# Loop mutations in an antibody Fv directed at RimI

The target was the bacterial ribosomal protein S18 acetylase RimI: MNCKCRIFKNDDIVALNNLIAELGYNVDQKELEKNIHEIQMRGGAIFTAEVGNEVVGSVCAIIDVRLAEGVYAEIVSLVVSSNHRGKGFGKELVHAAECWAKNHVKKIRVRANVTRTAAHSFYDALGFKEDKEQKVFIKYM

The starting Fv, with its heavy (H:) and light (L:) chains each numbered sequentially, was: VH: EVQLVESGGGLVQPGGSLRLSCAASGFTFSQYNMNWVRQAPGKGLEWVSWINKYGVIKYYADSVKGRFTISRDNAKNSLSLQMNSLRDEDTAVYYCARDGVSPYYSNKDVWGQGTTVTVSS VL: DIQMTQSPSSVSASVGDRVTITCRASQGVSWWLAWYQQKPGKAPKFLIYAADNLQSGVPSRFSGSGSGTDFTLTISSLQPEDFATYYCLQYSFPPFTFGGGTKVEIK

All structures and effects on binding described here were computed by structure prediction, and none was measured in the laboratory.

## H:Tyr105→Phe and L:Ser30→Asp

The design combining H:Tyr105→Phe with L:Ser30→Asp ranked lower than the starting Fv. It removed a hydroxyl from CDR-H3 and added a negative charge to CDR-L1. Neither Fv could be placed reliably on RimI, so no contact explained the difference, and the starting sequence remained the current lead.

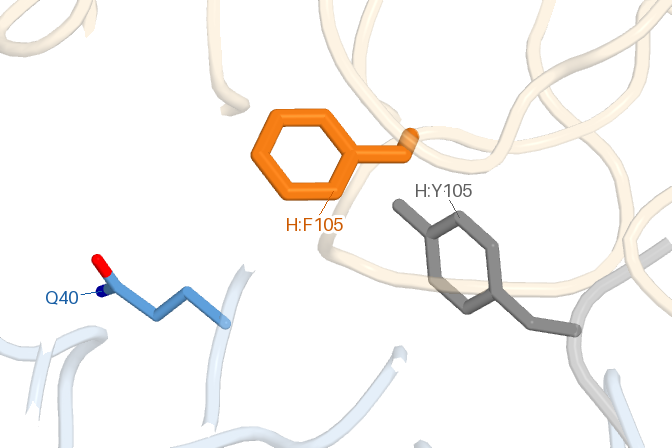
H:Tyr105→Phe near RimI Gln40, with the old binder laid onto the new pose; close-ups show the old side chain in gray, the new in orange and target residues in blue. Each close-up shows one of several predicted models, with close polar atoms joined by dashes; only those that persist from model to model count as bonds in the text.

## H:Val56→Met and L:Val29→Ile

With H:Val56→Met in CDR-H2 and L:Val29→Ile in CDR-L1, predicted binding was reduced. Both mutations enlarged a hydrophobic side chain, but the binding mode stayed uncertain and offered no structural explanation. Neither was kept.

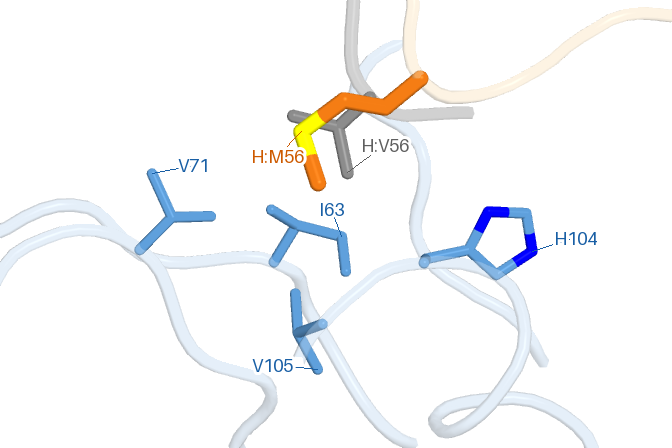
H:Val56→Met with RimI Ile63, Val71, His104 and Val105.

## L:Val29→Ile

On its own, L:Val29→Ile also gave a poorer predicted binder than the starting Fv, again without a dependable pose. The extra methylene was thus unfavorable by itself and was dropped, while the effect of H:Met56 in the preceding design remained unknown.

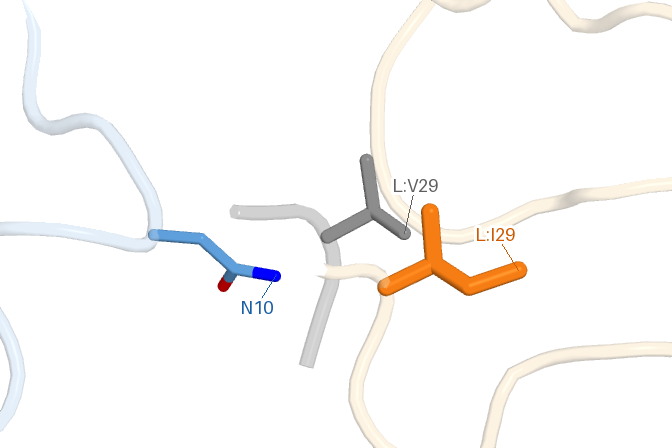
L:Val29→Ile near RimI Asn10.

## H:Tyr54→Ile

H:Tyr54→Ile improved predicted binding, and this design became the current lead. The tyrosine had no assignable contacts, whereas the Fv now adopted a credible pose in which the CDR-H2 isoleucine grazed Ile63 and Val65 on a RimI strand. A compact aliphatic group may suit this hydrophobic patch better than a large phenol, although such light contact explains little by itself.

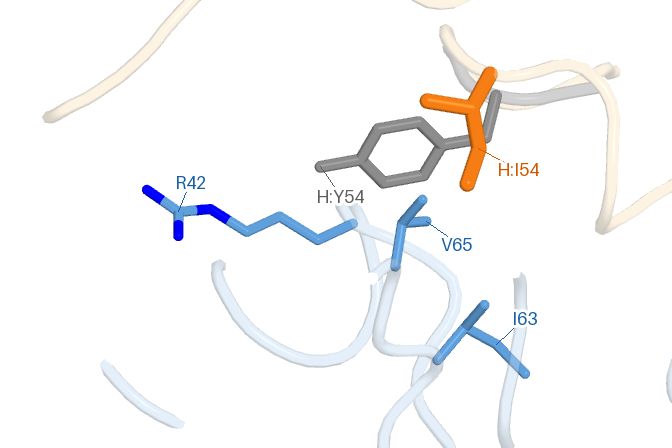
H:Tyr54→Ile with RimI Arg42, Ile63 and Val65.

## H:Ile57→Val

The design carrying H:Ile57→Val was predicted to bind more tightly and replaced the current lead. Like isoleucine, valine at this CDR-H2 position rested against RimI Gly43, Ile63 and His104. Nearby, H:Tyr59 gained a hydrogen bond to RimI Trp100, suggesting that the shorter side chain let the loop settle more comfortably.

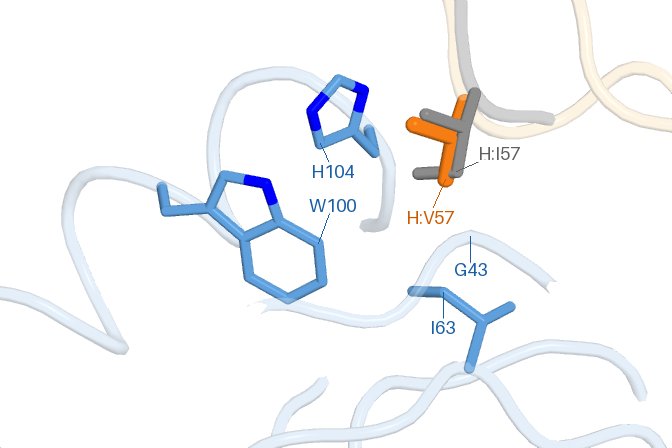
H:Ile57→Val with RimI Gly43, Ile63, Trp100 and His104.

## H:Ser106→Tyr and L:Phe93→Gly

Together, H:Ser106→Tyr and L:Phe93→Gly produced a better predicted binder, and both were carried forward. The CDR-H3 serine had made no consistent contact. Tyrosine reached a RimI helix, packing against His37, Glu38 and Met41 and hydrogen bonding to Glu38. In CDR-L3, phenylalanine had lain against RimI Ile7 and Gln40, whereas glycine only brushed RimI Met41.

A ring tipped with a hydroxyl plausibly suits this partly nonpolar, partly acidic helix face. Removing the phenylalanine might also have eased the fit, however, and the contributions were not separated.

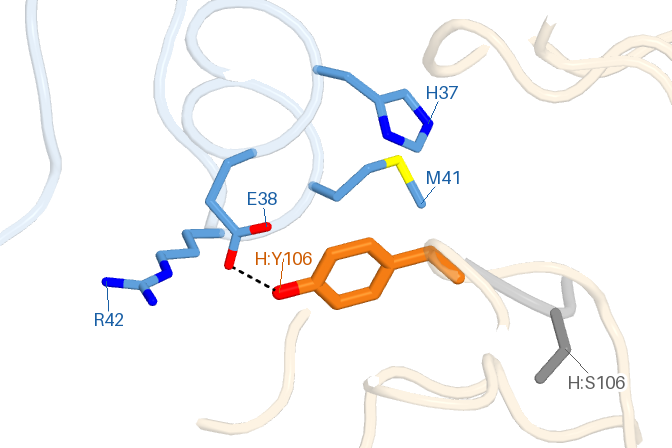
H:Ser106→Tyr with RimI His37, Glu38, Met41 and Arg42, the old binder laid onto the new pose.

## H:Ile54→Leu

After H:Ile54→Leu, predicted binding was essentially unchanged, so the current lead retained isoleucine. Leucine kept the glancing contact with RimI Ile63 but not that with Val65. The branching of so lightly engaged a side chain appeared to matter little.

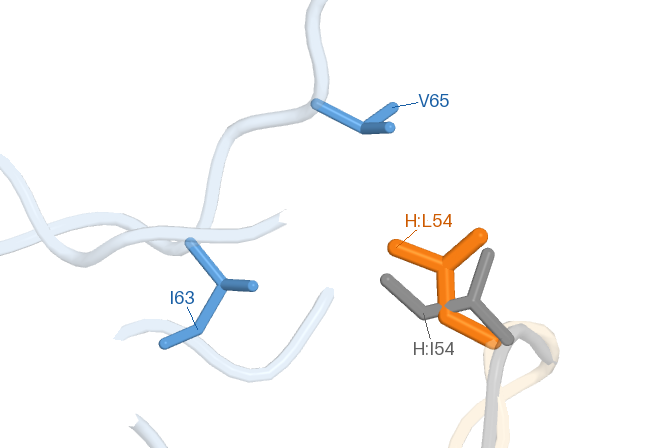
H:Ile54→Leu beside RimI Ile63 and Val65.

## H:Asn33→Trp and L:Trp31→Asn

The design with H:Asn33→Trp and L:Trp31→Asn ranked far lower and was discarded. In the current lead, H:Asn33 of CDR-H1 hydrogen bonded to the backbone of RimI Met41, while L:Trp31 of CDR-L1 covered the target's helical Lys30, Glu33 and Lys34. The mutant had no reliable pose. Crowding at the heavy-chain site, loss of aromatic surface at the light-chain site, or both could have been responsible.

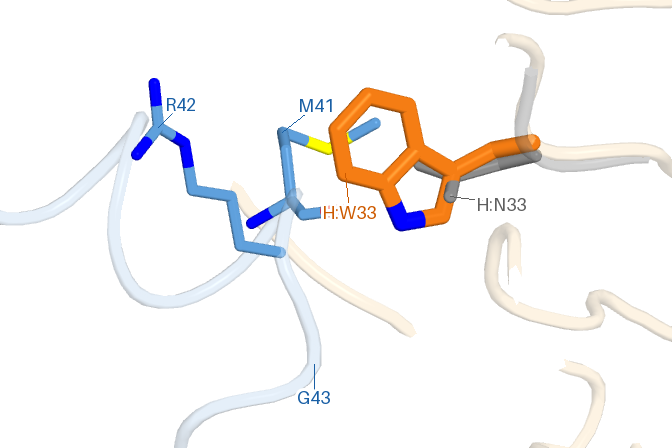
H:Asn33→Trp with RimI Met41, Arg42 and Gly43.

## H:Val57→Ala and L:Tyr91→Asn

Pairing H:Val57→Ala with L:Tyr91→Asn greatly reduced predicted binding, and the current lead stood. The valine had packed against RimI Gly43, Ile63 and His104. The CDR-L3 tyrosine had engaged RimI His37 through both packing and a hydrogen bond from its own backbone. With both side chains shortened, the Fv could no longer be positioned with confidence, perhaps because too much packing surface was gone.

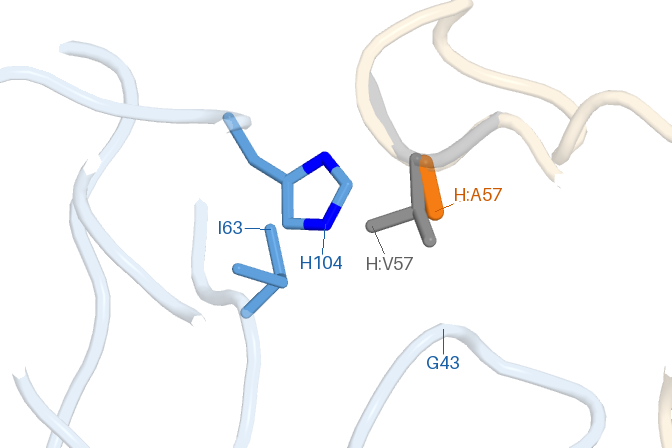
H:Val57→Ala with RimI Gly43, Ile63 and His104, the variant laid onto the earlier design's pose.

## H:Asn52→Tyr

With H:Asn52→Tyr in CDR-H2, the Fv was predicted to bind more weakly, and the mutation was not kept. Tyrosine preserved asparagine's hydrogen bond to the RimI Arg42 backbone and added packing against the target's Arg42, Gly43 and Ile63. H:Ile54 gained contact with RimI Val71, while H:Val56 lost RimI Ile63 and His104. These exchanges did not clearly explain the result, though the rigid ring may have been awkward to accommodate.

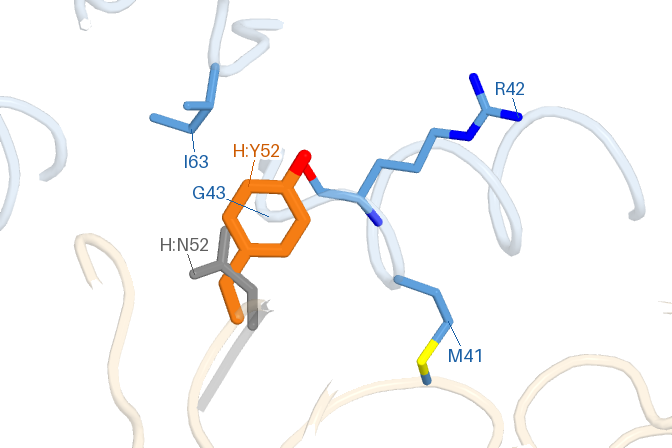
H:Asn52→Tyr with RimI Met41, Arg42, Gly43 and Ile63.

## H:Asn33→Val and L:Phe96→Thr

H:Asn33→Val with L:Phe96→Thr yielded a much poorer predicted binder, which was set aside. Both original residues had engaged RimI Met41, the asparagine by hydrogen bonding to its backbone and the CDR-L3 phenylalanine by packing. A valine side chain cannot form that bond, and threonine offers much less nonpolar surface. No trustworthy pose remained, consistent with Met41 being an anchor, although neither mutation was tested alone.

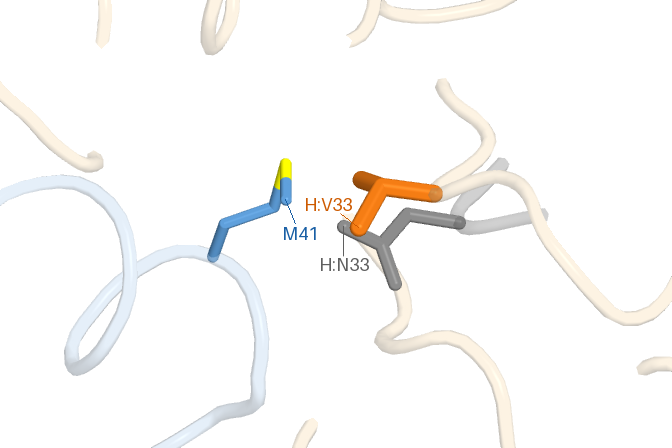
H:Asn33→Val beside RimI Met41.

## H:Val57→Thr and H:Tyr106→Trp

The design bearing H:Val57→Thr and H:Tyr106→Trp was predicted to bind far more weakly and did not replace the current lead. Threonine introduced a hydroxyl where valine had met RimI Gly43, Ile63 and His104. Tryptophan enlarged the ring that had fitted against RimI His37, Glu38 and Met41, and lacked the hydroxyl suited to bonding with Glu38. Either change could have been harmful, but the resulting pose was too uncertain to interpret.

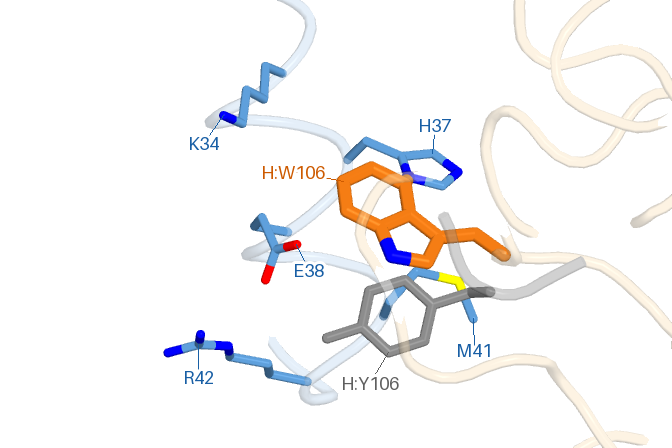
H:Tyr106→Trp with RimI Lys34, His37, Glu38, Met41 and Arg42.

## H:Asn52→Leu and H:Ser102→Lys

The combination of H:Asn52→Leu and H:Ser102→Lys ranked higher and became the current lead. Leucine exchanged the hydrogen bond to the RimI Arg42 backbone for packing against Arg42 and Gly43. At position 102 in CDR-H3, neither serine nor lysine touched the target consistently. Leucine's packing was therefore the more visible explanation, but an indirect contribution from lysine could not be excluded.

H:Ile54 gained contact with RimI Val71, H:Val57 lost RimI Gly43, and H:Val56 lost RimI Ile63 and His104. The same H:Val56 losses had accompanied H:Asn52→Tyr, so they were unlikely to account for that design's lower rank by themselves.

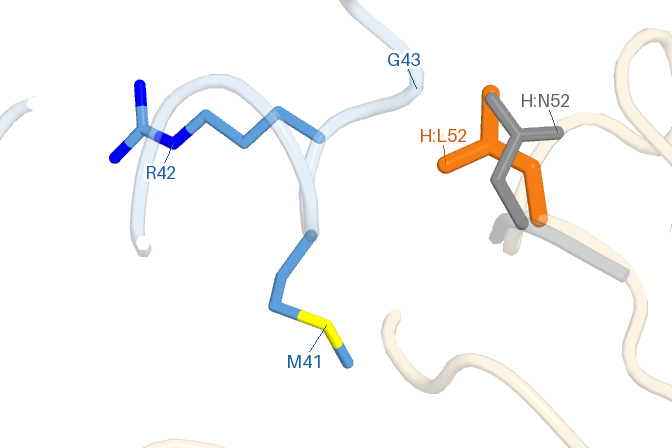
H:Asn52→Leu with RimI Met41, Arg42 and Gly43.

## H:Leu52→Tyr and L:Trp32→Tyr

H:Leu52→Tyr together with L:Trp32→Tyr reduced predicted binding, and neither was retained. H:Tyr52 kept leucine's contacts, adding RimI Ile63 and a hydrogen bond to the target's Arg42 backbone. In CDR-L1, tyrosine lay against RimI His37 as tryptophan had.

Elsewhere, H:Val57 regained RimI Gly43, and L:Gln27 formed hydrogen bonds to the backbone of RimI Asn10 and Asp11. However, the bonds from H:Tyr59 to RimI Trp100 and from the L:Gly28 backbone to RimI Asp11 disappeared, as did the packing of L:Trp31 against RimI Glu33. The outcome agreed with the earlier result for H:Tyr52, though the light-chain mutation may have contributed.

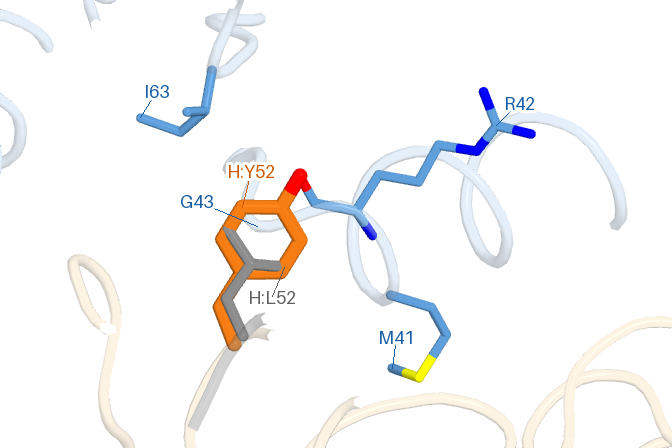
H:Leu52→Tyr with RimI Met41, Arg42, Gly43 and Ile63.

## H:Lys58→Thr

H:Lys58→Thr left predicted binding about the same and was not adopted. Both residues at this CDR-H2 position only skimmed RimI His104. L:Trp31 gained packing against RimI Lys34 and L:Ser92 a hydrogen bond to RimI Asn10, possibly offsetting the loss of the bond between H:Tyr59 and RimI Trp100.

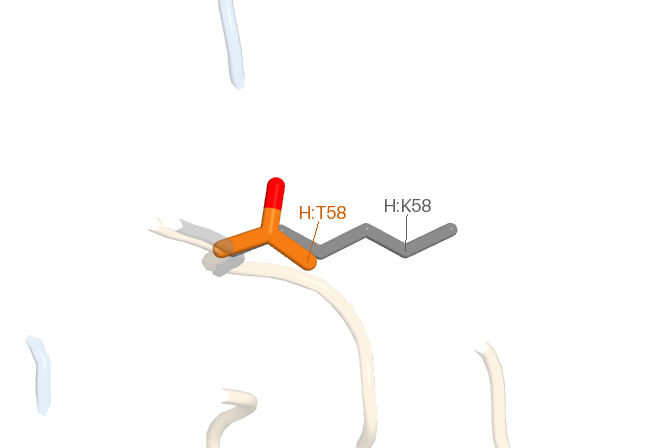
H:Lys58→Thr, with no RimI residue close enough to be drawn.

## The final design and what RimI favored

The best design carried H:Asn52→Leu, H:Tyr54→Ile, H:Ile57→Val, H:Ser102→Lys, H:Ser106→Tyr and L:Phe93→Gly. It ranked far higher than the starting Fv, and its interface was predicted with confidence.

Its sequence was: VH: EVQLVESGGGLVQPGGSLRLSCAASGFTFSQYNMNWVRQAPGKGLEWVSWILKIGVVKYYADSVKGRFTISRDNAKNSLSLQMNSLRDEDTAVYYCARDGVKPYYYNKDVWGQGTTVTVSS VL: DIQMTQSPSSVSASVGDRVTITCRASQGVSWWLAWYQQKPGKAPKFLIYAADNLQSGVPSRFSGSGSGTDFTLTISSLQPEDFATYYCLQYSGPPFTFGGGTKVEIK

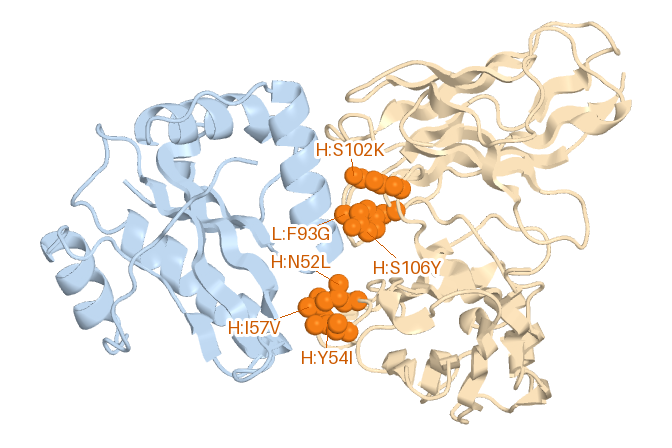
The final complex, with RimI in pale blue, the Fv in pale orange and side chains that differ from the start as orange spheres.

The predictions favored aromatic side chains along the RimI helix running through Lys30 to Arg42. L:Trp31 covered the target's Lys30 and Glu33, L:Trp32 and L:Tyr91 met its His37, and H:Trp50 and L:Phe96 its Met41, while H:Tyr106 spanned His37 to Met41 and hydrogen bonded to Glu38. Small polar residues complemented them, with H:Asn33 bonding to the RimI Met41 backbone and L:Ser30 to RimI Glu33. L:Gln27 and the L:Gly28 backbone extended the interface to RimI Lys9, Asn10 and Asp11.

In CDR-H2, the predictions favored aliphatic side chains of moderate size: H:Leu52 against RimI Arg42 and Gly43, H:Ile54 and H:Val56 against RimI Val71, and H:Val57 against RimI Ile63 and His104. Hydrogen bonds from the H:Val56 backbone to RimI His104 and from H:Tyr59 to RimI Trp100 accompanied this packing.

The predictions disfavored H:Tyr52, H:Tyr54 and L:Ile29. The largest predicted losses came from replacing H:Asn33 or H:Val57 together with a contacting aromatic residue. Because those mutations were paired, they argued for preserving these positions as a group without showing which mattered most.